Mutational analysis of a minibinder against UPF0102 protein PBAT_14430

The target was UPF0102 protein PBAT_14430 from Bacillales.

Target sequence: MEEPRKKDTCKKDTRKQKGALAEEQATVYLVDQGYEIIDRNWRCRSGELDIVARKEDYLVFVEVRSRSGSTRYGTPAESVNTHKMIQVRKTAEVYLLYKQIDLETTRLRFDVIAVLLNTDMPVSSLDHIVEAF

Starting binder sequence: QDLDEDEAIILDFAYEVLDEEPMSDAEIRAAIEEVLPRLREEYGDRFDERRDRRILRRIFRRLRLIRRLFRRRFRRQ

Folding the sequences together gives this model.
Amino acid sequence: MEEPRKKDTCKKDTRKQKGALAEEQATVYLVDQGYEIIDRNWRCRSGELDIVARKEDYLVFVEVRSRSGSTRYGTPAESVNTHKMIQVRKTAEVYLLYKQIDLETTRLRFDVIAVLLNTDMPVSSLDHIVEAF
Amino acid sequence: QDLDEDEAIILDFAYEVLDEEPMSDAEIRAAIEEVLPRLREEYGDRFDERRDRRILRRIFRRLRLIRRLFRRRFRRQ
């Protein structure tokens, strides 16, 4: 009996590893930049928030994106970004209600951190796009 | 600071009912009257009409404020 091909399992594991590595790098970067990490991987029915961070009077929702290799497509990312932006905004609404955030004293910001991962090295570059959406 | 378990359950129901932000206090009252019977049916003995109505009103008013803020902030086209 031949076992199922490991390609599918390997691909899922690699994507999990890249996502986890990228998020960890983003977390380290944010702490180094003076942010306090409030929540990670917060979930509700509407979706998930990768990182919720605070700096000064800002509460910042950070979406972490990772890539491997040299495959960069600027145009397709805009379409995917729109759907993801809507999902993140809706999830942030629920977060604000669940956490009872005082909107009088708290400013909101939505950022992206893009992490480029190499197959032979942990992290190639990191881009922090403040107020990305 | 987080909502307790009962308040979170009420939030889930309220959020599911609101397709559009209510624009007036009358619309909020109507939304509350839509949600309350569902809460009573779902939670039976744990349901408290006065308490749960108060929680719903607070949730709907806050959601209205959040959505108005987001709409102003993210309006682009």

All structures and binding changes described here were predicted by computation, and none was observed experimentally.

1. The binder mutation Gln1Leu decreased predicted affinity relative to the starting design. In the N-terminal loop, the backbone of Gln1 had hydrogen-bonded to target Gln100, whereas leucine only grazed target Tyr98, Lys99 and Gln100. The hydrophobic side chain apparently found too little packing to offset the lost bond. The starting design remained the running best.

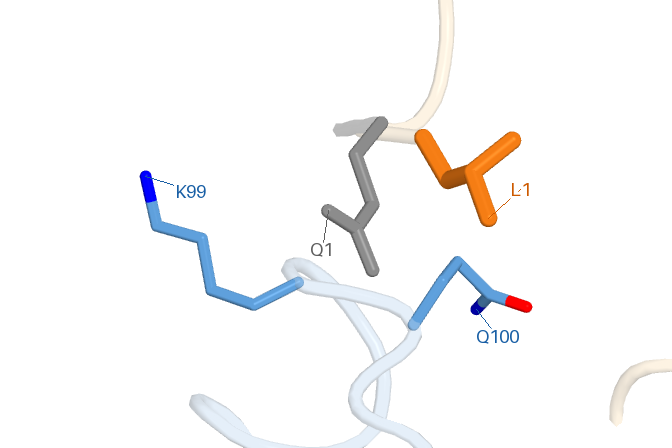
Gln1Leu is shown with target Lys99 and Gln100, with the old side chain gray, the new one orange and target residues blue. Throughout, dashed lines are the polar contacts of just the one model drawn; the text follows the consensus of the predictions, so the two can differ.

2. Leu11Lys, in helix 1, gave a much poorer predicted binder. Leucine had rested against target Leu97 and Tyr98. Lysine kept these contacts and hydrogen-bonded to the Leu97 backbone, but the binder's first two residues lost their links to target Gln100 and Lys99. Placing a charge against this hydrophobic patch was probably costly.

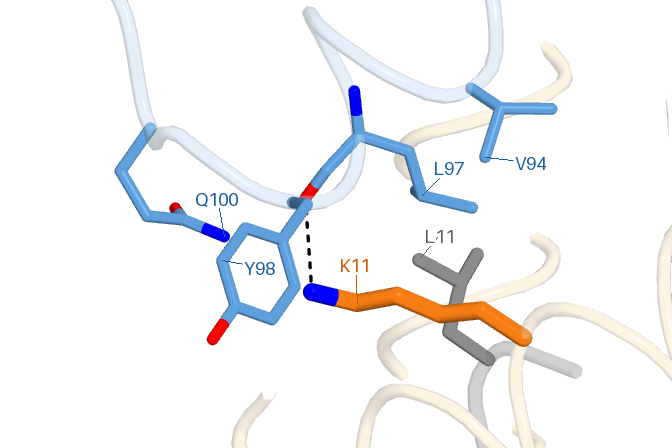
Leu11Lys is shown with target Val94, Leu97, Tyr98 and Gln100.

3. The helix 3 pair Leu63Gln and Ile66Leu came out behind in the prediction. Leu66 met the same target residues as isoleucine (Glu93, Leu96, Leu97 and Leu103), but polar Gln63 gave up most of leucine's contact with target Leu97. Weaker hydrophobic packing was a plausible cause, although neither mutation was tested alone.

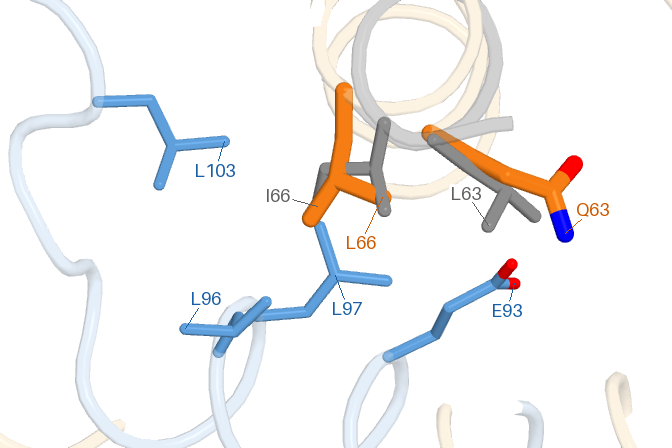
Leu63Gln and Ile66Leu are shown with target Glu93, Leu96, Leu97 and Leu103.

4. Asp2Tyr was computed to be strongly unfavorable. The loop aspartate had formed a salt bridge with target Lys99. Tyrosine replaced this with a hydrogen bond and lay against target Tyr98 and Lys99, while binder Leu3 and Arg58 lost target Gln100 and binder Leu11 lost target Tyr98. Besides removing a charge pair, the bulky ring may have unsettled its surroundings.

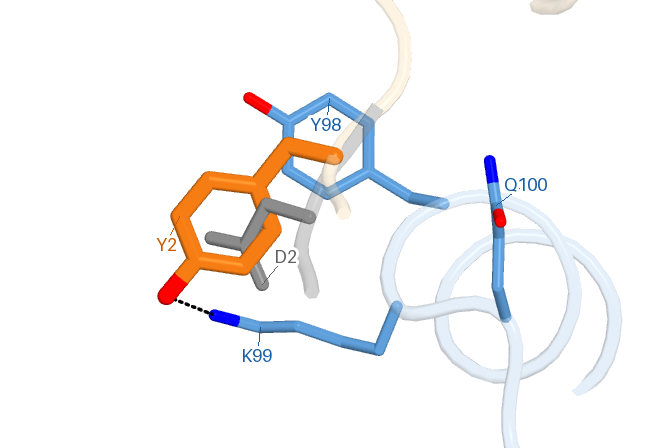
Asp2Tyr is shown with target Tyr98, Lys99 and Gln100.

5. Asp12Ala left predicted affinity essentially unchanged and was not kept. The helix 1 aspartate had hydrogen-bonded to target Tyr98, and alanine made no lasting contact. That bond seemed to contribute little, as often happens when a polar group must shed water to form one.

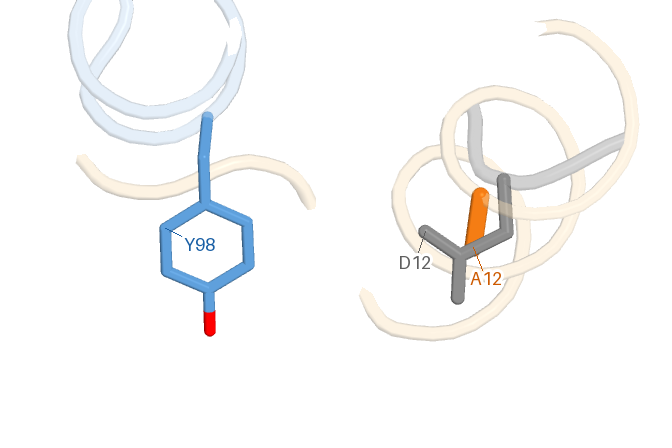
Asp12Ala is shown with target Tyr98.

6. Together, Arg62Trp and Ile66Tyr in helix 3 were expected to reduce affinity sharply. Tryptophan traded arginine's hydrogen bond to the target Ile101 backbone for packing against target Leu96, Leu97 and Leu103, while Tyr66 left target Leu97 and reached Leu108. Contacts also changed along helix 1 and the N-terminal loop, suggesting that the larger rings altered how the binder sat.

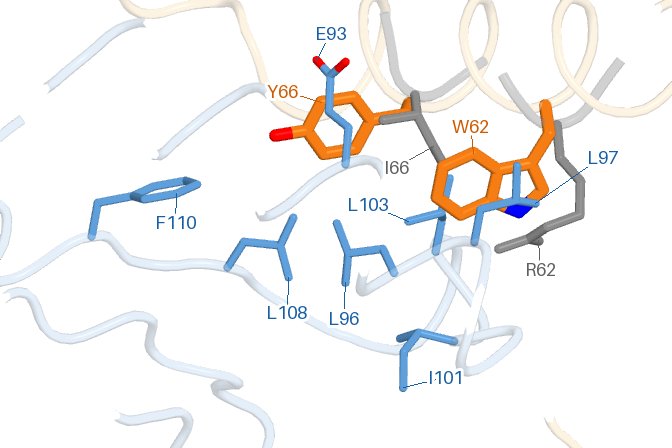
Arg62Trp and Ile66Tyr are shown with target residues including Leu96, Leu97, Ile101 and Leu103.

7. The candidate carrying Gln1Ile and Asp2Gln fell far behind in the prediction. The original residues had supplied a backbone hydrogen bond to target Gln100 and a salt bridge to target Lys99. Their replacements could not be placed reliably, so no new contacts could explain the result.

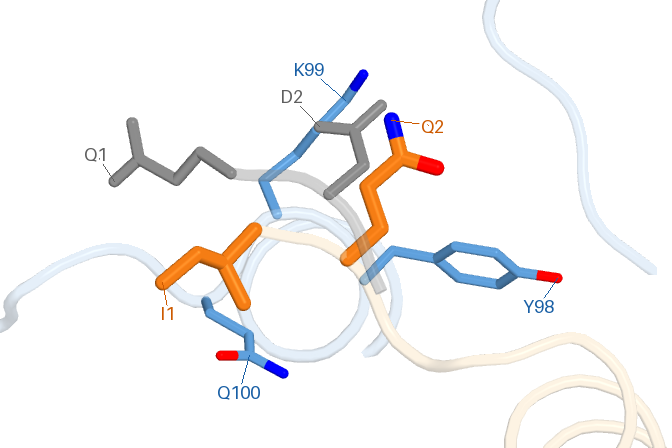
Gln1Ile and Asp2Gln are shown with target Tyr98, Lys99 and Gln100.

8. Asp2Glu with Asp12Met produced a better predicted binder. Glutamate, one methylene longer than aspartate, kept the salt bridge to target Lys99 and added packing and a hydrogen bond with target Tyr98. Met12 exchanged aspartate's bond to that tyrosine for nonpolar contact with target Cys44 and Val94. Either mutation could have supplied the gain, and both entered the running best.

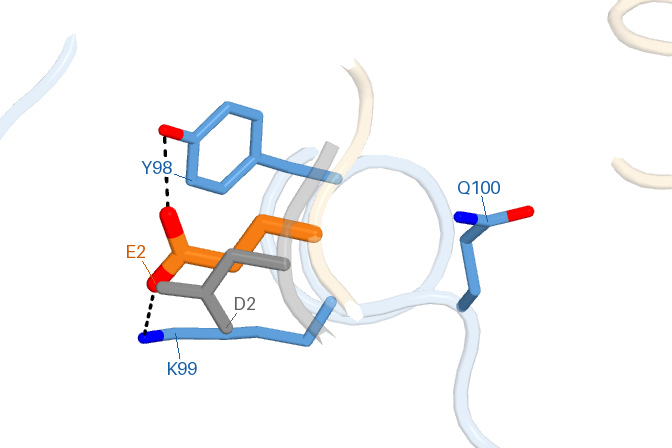
Asp2Glu is shown with target Tyr98, Lys99 and Gln100.

9. Phe74Tyr, near the end of helix 3, came out level with the running best in the prediction and was not adopted. Phenylalanine had lain against target Arg89, Phe110 and Phe133, whereas tyrosine held no persistent contact. This packing therefore appeared dispensable.

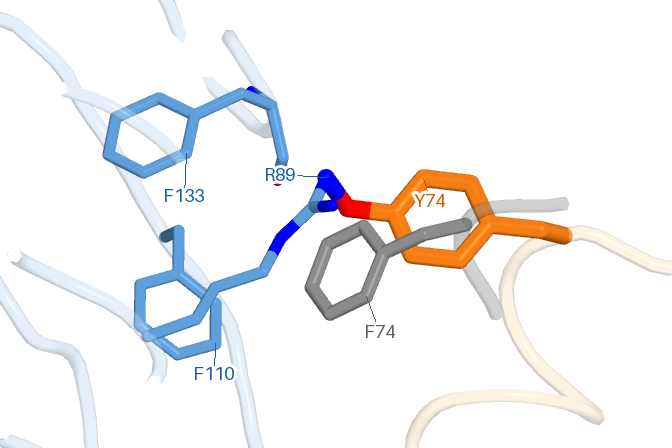
Phe74Tyr is shown with target Arg89, Phe110 and Phe133.

10. With Arg73Leu, predicted affinity increased. The helix 3 arginine had made a salt bridge with target Glu131 and a hydrogen bond to the target Leu108 backbone. Leucine instead nestled against target Leu108 and Phe110, and covering these hydrophobic side chains was probably worth more than the polar bonds. Leu73 joined the running best.

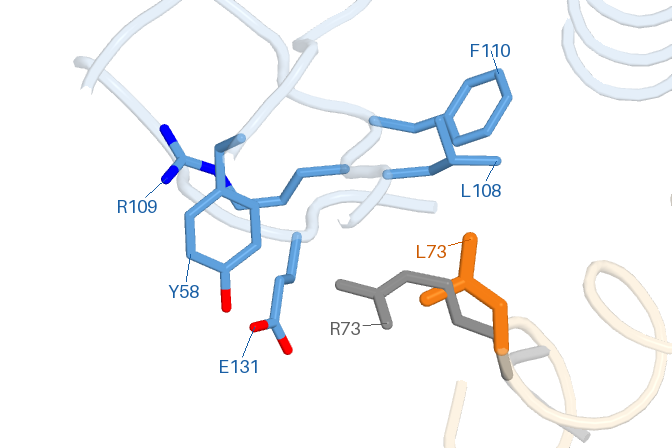
Arg73Leu is shown with target residues including Leu108, Phe110 and Glu131.

11. Combining Met12Val with Leu73Ala was computed to be highly unfavorable. Met12, which in the running best touched target Cys44 and Arg45, gave way to a valine that reached only Arg45. Alanine lost leucine's packing against target Leu108 and Phe110. The earlier tolerance of alanine at position 12 pointed toward position 73 as the likelier cause, without isolating it.

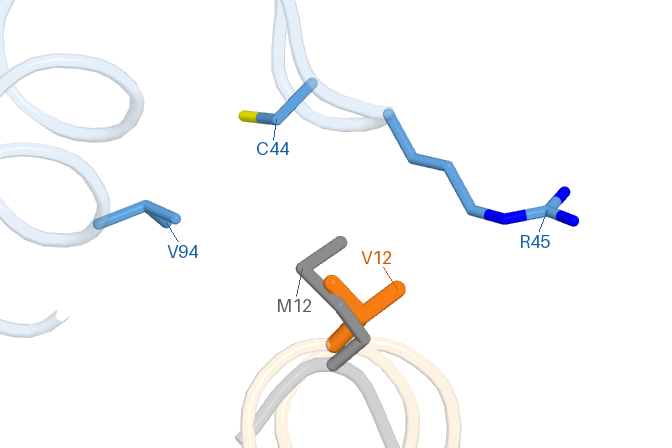
Met12Val is shown with target Cys44, Arg45 and Val94.

12. Glu2Ile and Tyr15Glu together made little difference to predicted affinity and were not retained. Isoleucine still touched target Tyr98 and Lys99 but lost the polar bonds to them. In helix 1, Glu15 swapped tyrosine's hydrogen bonds with target Lys90 and Glu93 for bonds with target Arg45 and Ser46, and binder Asp19 gained a salt bridge to target Lys90. Gains and losses may have cancelled.

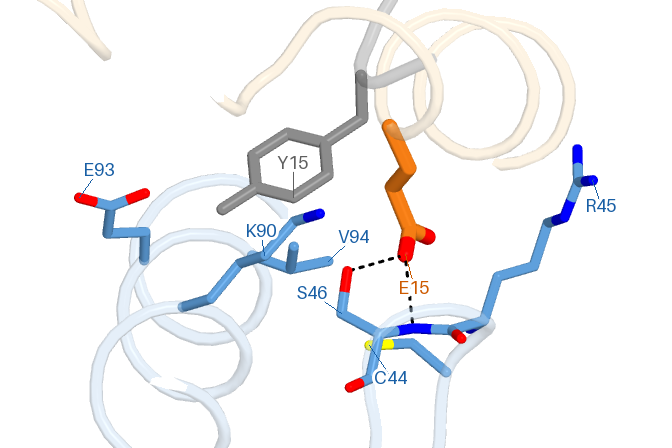
Tyr15Glu is shown with target residues including Arg45, Ser46, Lys90 and Glu93.

13. Leu69Arg with Phe74Leu, both in helix 3, was computed to be about neutral, and the running best stood. Arg69 preserved contact with target Leu103 and added hydrogen bonds to the backbones of target Leu103 and Thr106. Leu74 retained target Arg89 but lost Phe110 and Phe133, again suggesting that these aromatic contacts were not essential.

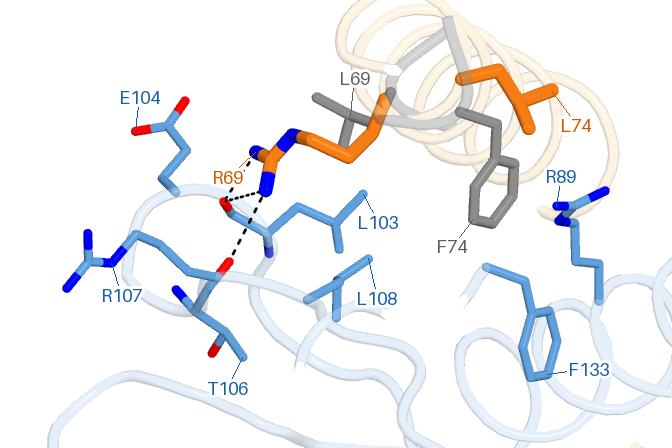
Leu69Arg and Phe74Leu are shown with target residues including Arg89, Leu103, Thr106 and Phe133.

14. The candidate with Asp52His and Leu69Ile came out ahead in the prediction and became the running best. Neither residue at position 52, earlier in helix 3, engaged the target consistently, and isoleucine touched target Leu103 as leucine had. The contacts did not explain the gain.

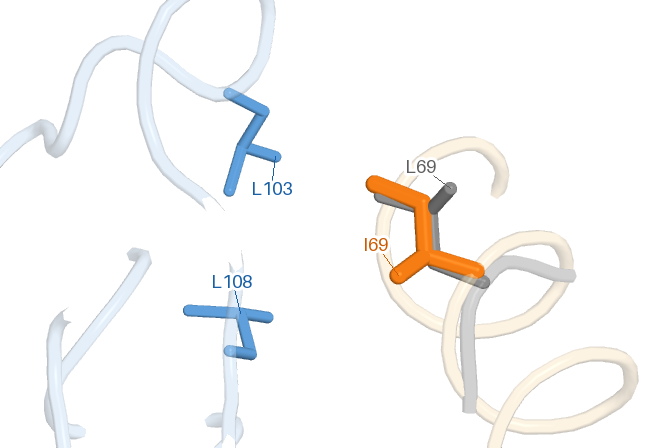
Leu69Ile is shown with target Leu103 and Leu108.

15. Glu2Tyr plus Phe74Glu greatly decreased predicted affinity. Tyr2 lay against target Lys99 and Gln100 but lacked glutamate's polar bonds to target Tyr98 and Lys99, and binder Gln1 lost its backbone hydrogen bond. Glu74 formed a salt bridge with target Arg89 while leaving Phe110 and Phe133. The result resembled that of Asp2Tyr, although a charge near the target's aromatic rings may also have contributed.

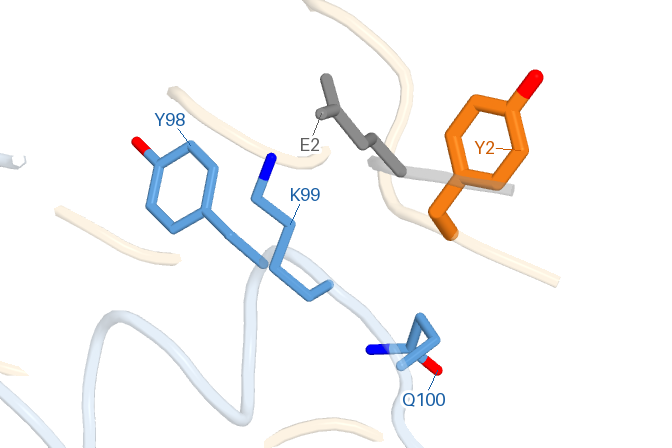
Glu2Tyr is shown with target Tyr98, Lys99 and Gln100.

16. Gln1Met and Arg67Met together were expected to reduce affinity and were not kept. Met1 preserved the backbone hydrogen bond to target Gln100. In helix 3, Met67 only brushed target Glu93, with which arginine had both packed and formed a salt bridge. That loss was a plausible cause, though the two mutations were not separated.

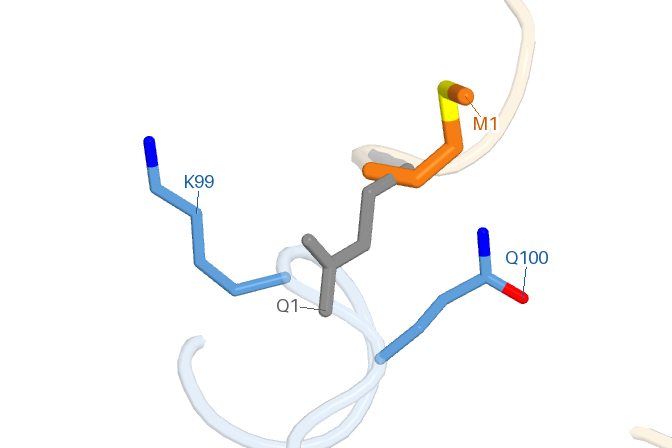
Gln1Met is shown with target Lys99 and Gln100.

The best design overall was candidate 14, which carried Asp2Glu, Asp12Met, Asp52His, Leu69Ile and Arg73Leu. It was a far better predicted binder than the starting design, and its interface was modelled with confidence.

Final binder sequence: QELDEDEAIILMFAYEVLDEEPMSDAEIRAAIEEVLPRLREEYGDRFDERRHRRILRRIFRRLRLIRRIFRRLFRRQ

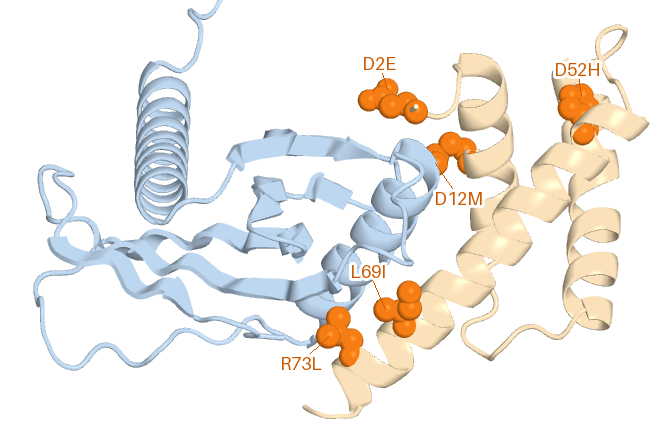
The final complex is shown with the target pale blue, the binder pale orange and side chains that differ from the start as orange spheres.

The predictions favored a binder that covered the target's hydrophobic surface, largely with aliphatic side chains. Binder Leu11, Leu63 and Ile66 gathered around target Leu97, binder Ile69 met target Leu103, and binder Phe70 and Leu73 covered target Leu108 and Phe110. Leucine at position 73 was the only gain traced to a single mutation. Around this core, the favored design paired binder Glu2 with target Tyr98 and Lys99, binder Tyr15 and Arg67 with target Glu93, and binder Arg62 with the target Ile101 backbone. Binder positions 12 and 74 tolerated some loss of contact.

The predictions disfavored lysine at binder position 11, tyrosine at position 2 and every candidate that replaced Gln1. On the weaker evidence of paired mutations, they also argued against large rings at positions 62 and 66, a polar residue at 63, removal of the charge at 67 and a very small side chain at 73.